Engineer: A glutamate at the very end of the target chain sits in the site this nanobody faces. The target is a TfoX C-terminal domain-containing protein from Planctomycetota, possibly just one domain of it.

The target sequence is: MLTWACVGESSMSSKIRMLRNIGPLSSRWLRDAGLIFVDQLRSLGPVAVYQLLQSKGYPVSRNLLWALAAGLQDRDWRELTLDEKSQLEKQLLE

The starting nanobody, numbered sequentially rather than by an antibody scheme, is: QVQLVESGGGLVQAEGSLRLSCLVSGDINDFYVLGWYRQAPGKQREFVARILPEDLTNYADSVRGRFTISKDNSKKTLYLQMGSLQPEDTAVYYCRLQFGKTYWGQGTQVTVSS

Folding the sequences together gives this model.
Amino acid sequence: MLTWACVGESSMSSKIRMLRNIGPLSSRWLRDAGLIFVDQLRSLGPVAVYQLLQSKGYPVSRNLLWALAAGLQDRDWRELTLDEKSQLEKQLLE
Amino acid sequence: QVQLVESGGGLVQAEGSLRLSCLVSGDINDFYVLGWYRQAPGKQREFVARILPEDLTNYADSVRGRFTISKDNSKKTLYLQMGSLQPEDTAVYYCRLQFGKTYWGQGTQVTVSS
């Protein structure tokens, strides 16, 4: 089976529900907040997305912040270093 | 490329009011964060207010109830209405955009005399 022309695979923005580290509950919260595509998360950045959900009253935790930041880099959230987590925490306080 | 230009700063008496403006130029979509920060002489830049998607707003505790952030999408302009101004509000005020990366304006001086 040969795929000589995978033209349709290329430039479509991925949906958030398919993003690494994002579970069904977080996916639902993001969708209800109007966030469907990964490009939207990338545009806002993980800290602003966290703040958006928090402002809408969702019971977000730091694990969600780690999941968003790592997922946008295609990494497991457990791979974030202490320095990376510290920088994300610093951005929350700004 | 995106650019931010602040205006509306000046000298004002304590208890007075000012409105700051920030003109946003360039191509952006609806998924961004706009905000105001300020820096007083010898101090670190600090958060003042931001607008999130769906016009949700956050304020620093020091300005809540006195300052109002807003925007006019047709004019591509962010505003900060500052009321009940005090000398400790004296600072350079910066417009900030988060859209893929962080953009800053050059700042506008606000001076509140006692």

How do the two meet?

Analyst: That glutamate, the target's Glu94, lies against the binder's framework residues Tyr37 and Phe47, and its backbone hydrogen-bonds to Arg50 of CDR2. The rest of the site is mostly helical. CDR1 and CDR3 gather around the target's Ser43 and Leu44, while CDR2 reaches its Leu52, Ser55 and Lys56. All structures and binding effects here are computed, not measured. Each variant is compared with the reference, meaning the best design so far.

Engineer: How would you describe the impact of F31Y on binding?

Analyst: Negligible, the predictions suggest. The binder's Phe31, in CDR1, rests on the target's Leu35, Gln40 and Leu44, with a backbone hydrogen bond to Ser43. Tyrosine keeps that packing and exchanges the Ser43 bond for one to Gln40, apparently an even trade. The starting design remains the reference.

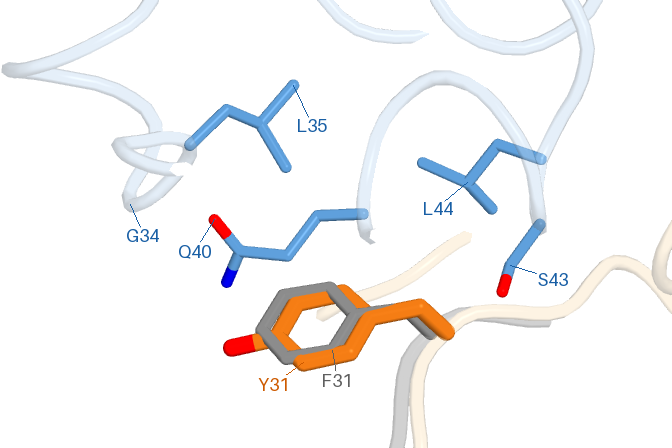
F31Y beside the target's Leu35, Gln40, Ser43 and Leu44, with the old side chain gray, the new one orange and target residues blue. Dashes in these pictures mark polar contacts in a single prediction; the text goes by what most predictions agree on, which may be fewer bonds.

Engineer: Suppose F31N were present. Would the nanobody become a poorer binder?

Analyst: Yes, a far poorer one in the prediction, with no reliable placement on the target. Asparagine is small and polar, so it probably cannot cover the target's Leu35 and Leu44 as an aromatic ring does.

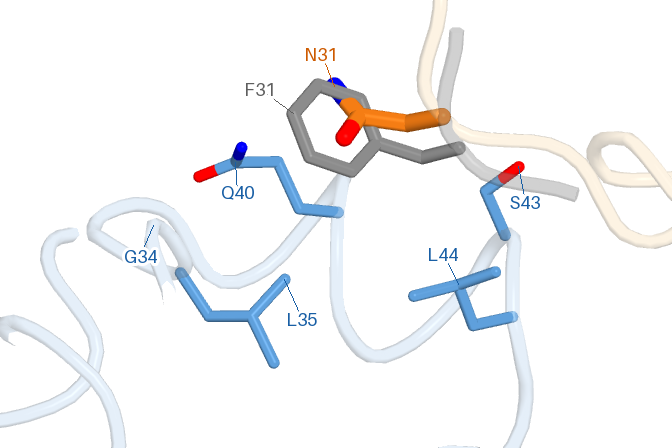
F31N with the target's Leu35, Gln40, Ser43 and Leu44.

Engineer: Does R50W weaken the interaction?

Analyst: Yes, it is predicted to weaken it greatly. The binder's Arg50 donates a hydrogen bond to the backbone of the target's Glu94, and with tryptophan the complex has no dependable arrangement. A rigid, neutral ring seems a poor substitute for a flexible, positive side chain beside an acidic chain end.

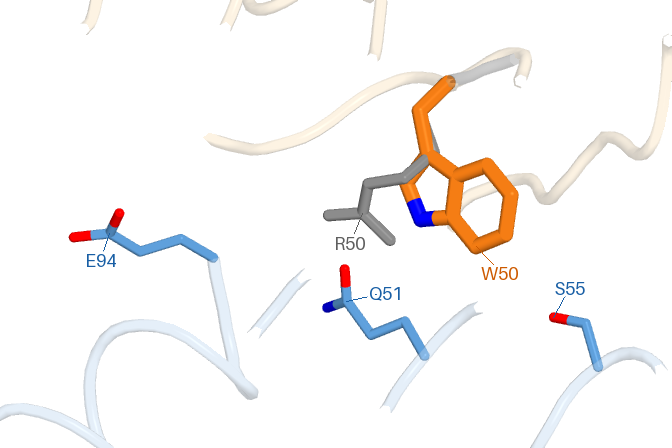
R50W laid onto the earlier design's pose, near the target's Gln51, Ser55 and Glu94.

Engineer: What is the impact of Q98R?

Analyst: Negative, most likely. Gln98, in the binder's CDR3, lies against the target's Leu44. With arginine the docking becomes uncertain, so its contacts cannot be read. A longer, charged side chain may be hard to accommodate against that leucine.

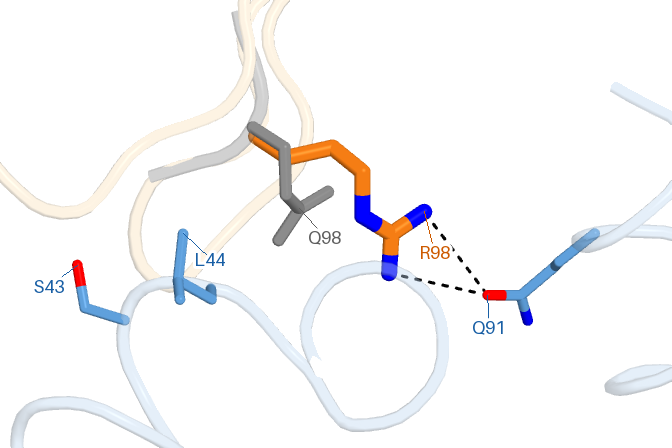
Q98R with the target's Ser43, Leu44 and Gln91.

Engineer: Would Y32W make this a poorer binder?

Analyst: Yes, much poorer, by the prediction. The binder's Tyr32 in CDR1 only grazes the target's Leu44, yet the tryptophan variant finds no settled position. Losing so light a contact hardly explains that. The larger ring may crowd the interface or disturb the loop.

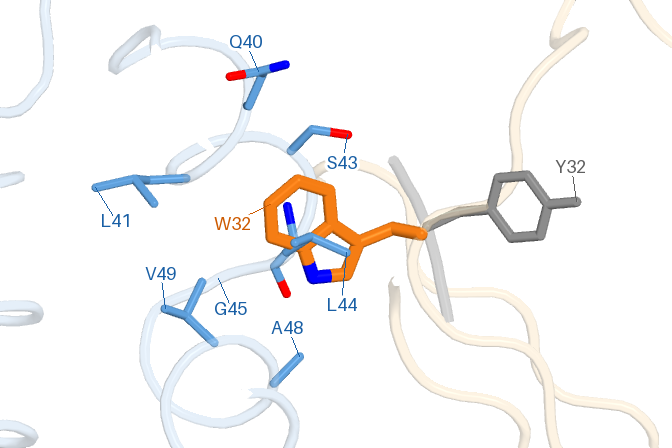
Y32W laid onto the earlier design's pose, near the target's Ser43, Leu44, Gly45 and Ala48.

Engineer: Does N29T loosen the complex?

Analyst: Yes, sharply, in the modelling. Asn29 of CDR1 just brushes the target's Ser43, and threonine leaves the binding geometry unresolved. The contacts don't account for it, though asparagine can support backbone turns that a branched residue resists.

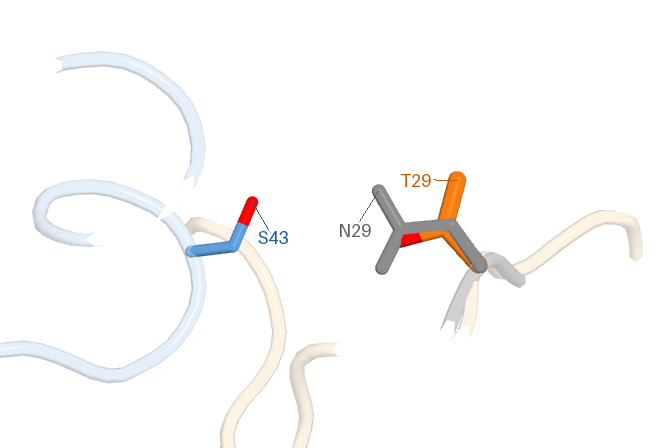
N29T beside the target's Ser43.

Engineer: How would you describe the effect of G100P?

Analyst: Strongly negative, as computed. Gly100 in CDR3 makes a backbone-to-backbone hydrogen bond with the target's Ser43, and the proline variant has no trustworthy fit. Proline lacks an amide hydrogen and restricts the backbone, and either feature could break that pairing.

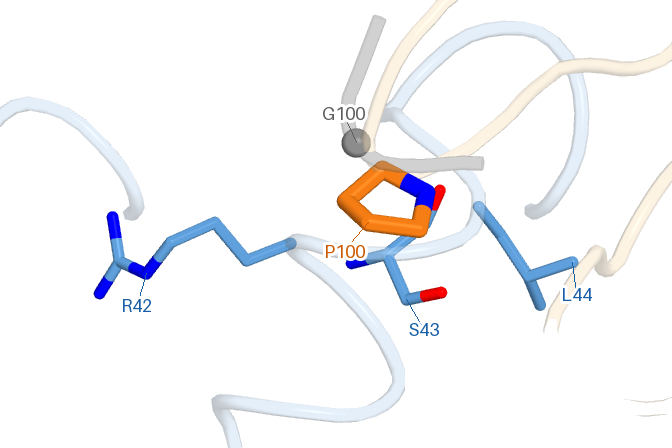
G100P laid onto the earlier design's pose, near the target's Arg42, Ser43 and Leu44.

Engineer: Suppose F31T were present. Would binding suffer?

Analyst: Yes, severely, the predictions say. The ring that covers the target's Leu35, Gln40 and Leu44 is gone, and no clear binding mode emerges. Threonine and asparagine both fare badly where tyrosine is tolerated, which suggests that the binder's position 31 needs a broad, ring-sized surface.

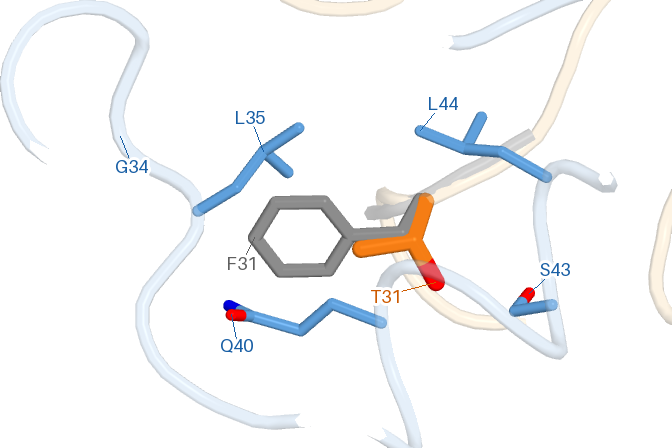
F31T laid onto the earlier design's pose, near the target's Leu35, Gln40, Ser43 and Leu44.

Engineer: Does Y32F weaken the interaction?

Analyst: No, the predicted interaction is essentially unaffected. The binder's residue 32 goes from skimming the target's Leu44 to packing on its Trp4. The binder's Val24 and Ile28 also meet Trp4, and Asp30 hydrogen-bonds to its backbone, all without a net gain. The Tyr32 hydroxyl appears dispensable, but the reference is still the starting design.

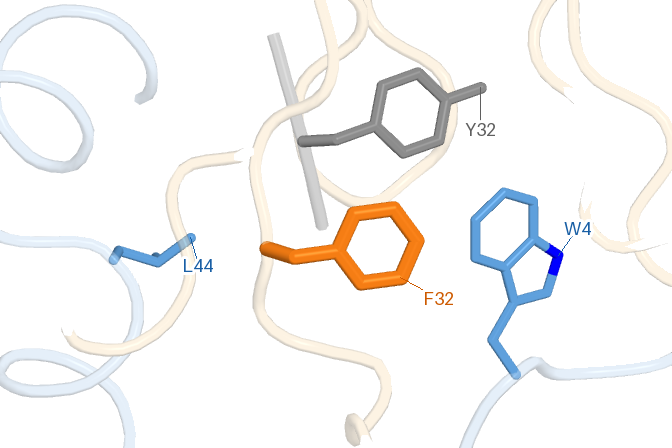
Y32F with the target's Trp4 and Leu44.

Engineer: What impact does L52F have?

Analyst: Positive, most likely. The binder's Leu52, in CDR2, touches the target's own Leu52. Phenylalanine keeps that contact and extends to the target's Gln51, while the binder's Gln98 gains a hydrogen bond to the backbone of Leu44.

There are losses too. The binder's Pro53 leaves the target's Leu52, Glu54 gives up its salt bridge to Lys56, and Asn58 loses its hydrogen bond to Ser55. Broader packing on the helix plausibly outweighs them, since exposed polar contacts compete with water. L52F is carried forward as the reference.

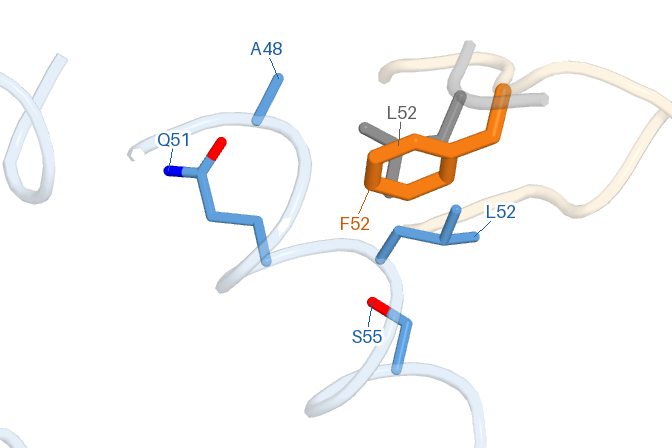
L52F against the target's Ala48, Gln51, Leu52 and Ser55.

Engineer: Suppose G100Y were added. Would the nanobody become a poorer binder?

Analyst: No, a far better one in the prediction. Glycine offers only its backbone bond to the target's Ser43. Tyrosine preserves that bond, packs on Asp39, Arg42 and Ser43, and hydrogen-bonds to Asp39. The binder's Gln98 also picks up a bond to the Ser43 backbone. A ring tipped with a hydroxyl seems well matched to this polar helix surface, supplying both coverage and a partner for the aspartate. The reference becomes L52F+G100Y.

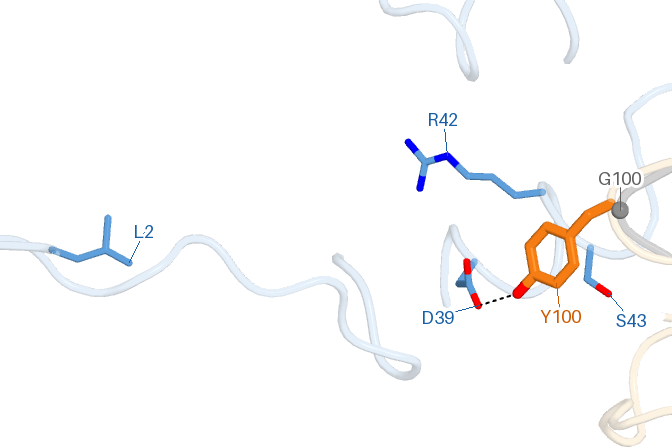
G100Y with the target's Asp39, Arg42 and Ser43.

Engineer: On that background, does F31Y weaken the interaction?

Analyst: No, computed binding is about the same. Here the binder's Phe31 packs on the target's Leu35 and Gln40. Tyrosine loses the Leu35 contact, adds a hydrogen bond to Gln40 and retains the backbone bond to Ser43. The two rings again look interchangeable, and Phe31 stays.

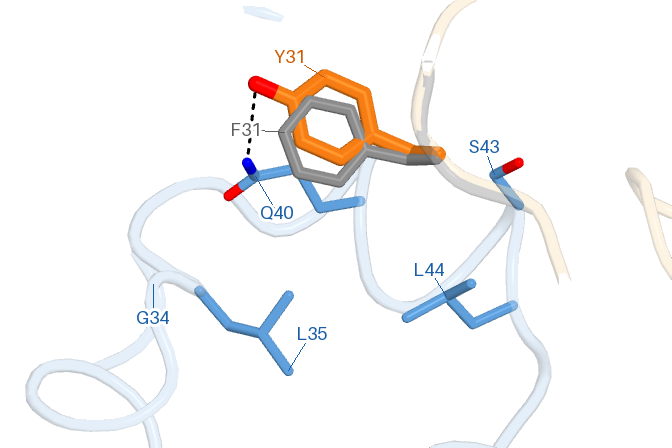
F31Y near the target's Leu35, Gln40, Ser43 and Leu44.

Engineer: And how would you describe R50W in the present reference?

Analyst: Strongly negative, according to the modelling. Tryptophan displaces the arginine that bonds to the backbone of the target's Glu94, and again the nanobody cannot be placed with confidence. The added packing at binder positions 52 and 100 apparently does not compensate.

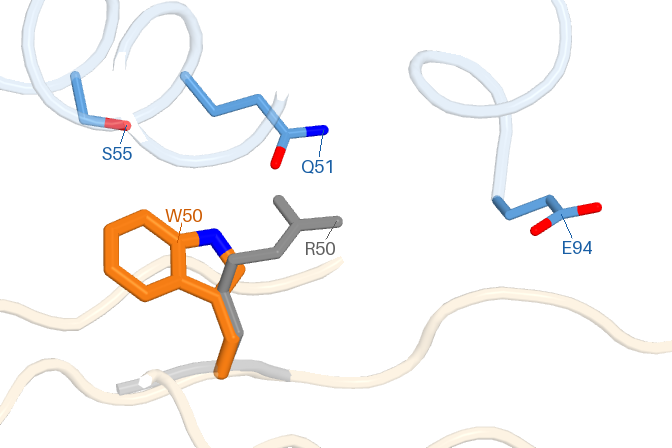
R50W laid onto the earlier design's pose, beside the target's Gln51, Ser55 and Glu94.

Engineer: Would F99Y make it a poorer binder?

Analyst: No, it is expected to be about as good as before. In this reference, Phe99 of CDR3 makes only glancing contact with the target's Ser43, and tyrosine does the same. The extra hydroxyl finds no partner on the target, and the replacement is not kept.

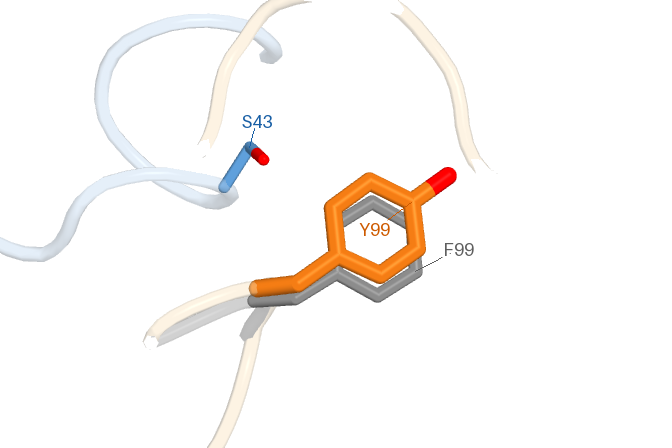
F99Y beside the target's Ser43.

Engineer: Does L56V weaken the interaction?

Analyst: No, the prediction barely moves. Leu56 in the binder's CDR2 rests on the target's Ser55 and Lys56, whereas the shorter valine rests on its Leu52. One modest nonpolar contact seems to stand in for another, so the reference keeps leucine.

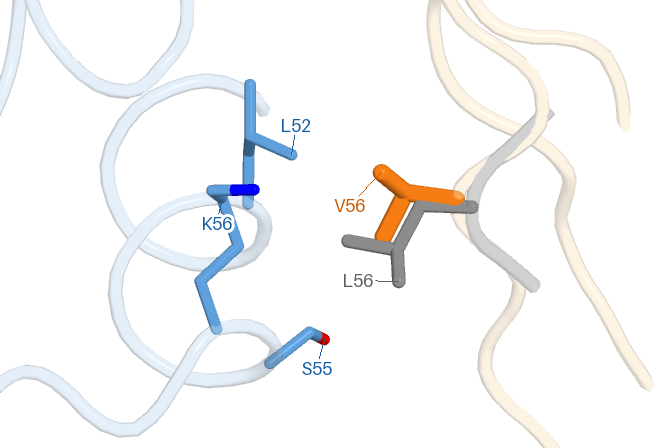
L56V with the target's Leu52, Ser55 and Lys56.

Engineer: What is the impact of D30E?

Analyst: Negligible, most likely. Neither aspartate nor glutamate at this CDR1 position holds a lasting contact with the target, and the charge is unchanged. Elsewhere, the binder's Tyr37 loses the hydrogen bond it makes to the target's Glu94 backbone in the reference, at no evident cost. Asp30 stays.

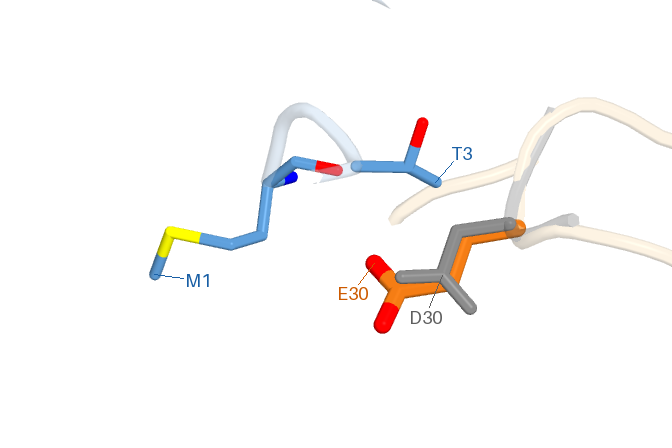
D30E with the target's Met1 and Thr3.

Engineer: Suppose R50Y were present. Would the binder be poorer?

Analyst: Yes, far poorer, as modelled. Tyrosine only skims the target's Gln51 and Glu94, and arginine's bond to the Glu94 backbone disappears. Both aromatic replacements could donate a hydrogen bond in principle, so arginine's reach, flexibility or positive charge probably matters too. These variants do not separate those properties.

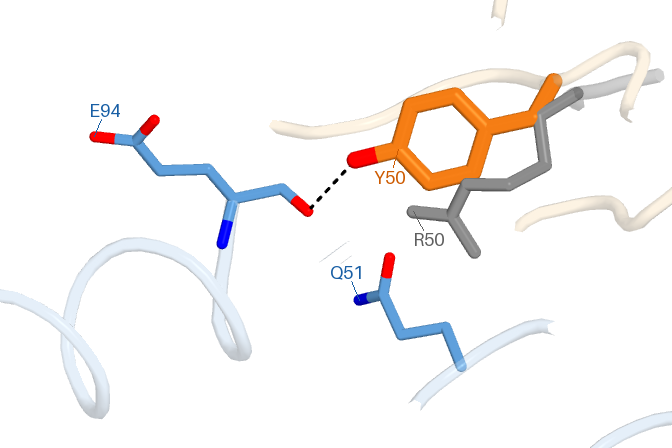
R50Y near the target's Gln51 and Glu94.

Engineer: Does Y100F weaken the interaction?

Analyst: Yes, the predicted weakening is large, and the docking is no longer reliable. Only the hydroxyl of the binder's Tyr100 is removed, which points to its hydrogen bond with the target's Asp39 as important. Without it, a wholly nonpolar ring may sit poorly against the charged Asp39 and Arg42.

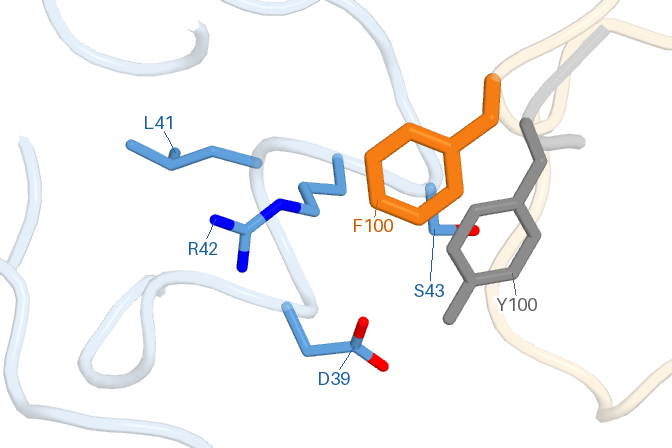
Y100F laid onto the earlier design's pose, near the target's Asp39, Arg42 and Ser43.

Engineer: How would you describe the impact of Y100R?

Analyst: Negative in the prediction, though less so than phenylalanine. Arginine keeps the backbone bond to the target's Ser43 but loses tyrosine's packing and its bond to Asp39, forming no salt bridge there despite the opposite charge. The binder's Phe99 settles onto Ser43, while Gln98 loses its bond to that residue's backbone. The site seems to reward ring and hydroxyl together, so tyrosine stays.

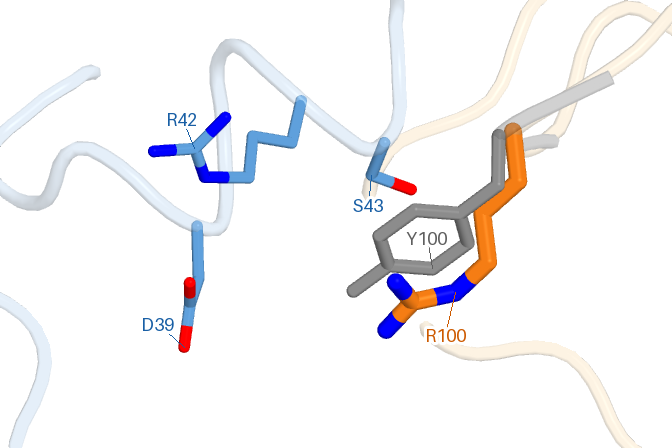
Y100R with the target's Asp39, Arg42 and Ser43.

Engineer: Which design comes out best overall?

Analyst: L52F+G100Y, which has a confidently modelled interface and is predicted to bind far better than the start.

Its sequence is: QVQLVESGGGLVQAEGSLRLSCLVSGDINDFYVLGWYRQAPGKQREFVARIFPEDLTNYADSVRGRFTISKDNSKKTLYLQMGSLQPEDTAVYYCRLQFYKTYWGQGTQVTVSS

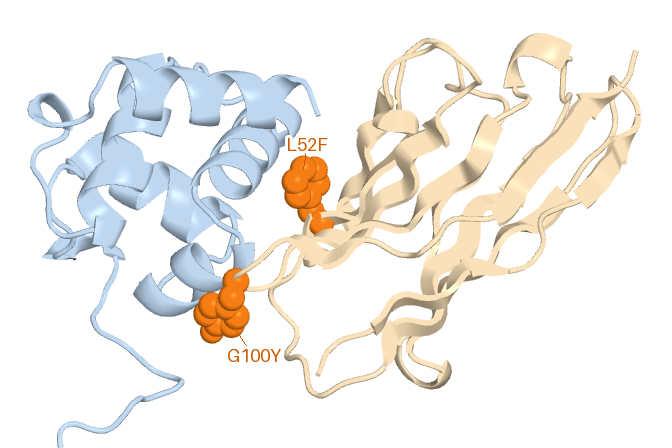
The whole final complex, target pale blue and binder pale orange, with the side chains changed by L52F+G100Y as orange spheres.

Engineer: What does this target want from a binder?

Analyst: The predictions favor tyrosine at binder position 100, with its backbone paired to the target's Ser43, its ring over Asp39 and Arg42, and a hydrogen bond to Asp39. They favor phenylalanine at 52 against the target's Gln51 and Leu52, phenylalanine or tyrosine at 31 by Gln40, and arginine at 50 reaching the Glu94 backbone. The binder's Gln98 and Pro53 complete the packing on Leu44, and its Tyr37 adds contact with Glu94.

Conservative replacements at binder positions 30, 56 and 99 make little predicted difference, as does phenylalanine at 32. The predictions argue against small polar residues at 31, aromatics at 50, arginine at 98, and proline, phenylalanine or arginine at 100. They also disfavor threonine at 29 and tryptophan at 32, so a position that scarcely touches the target is not necessarily free to change.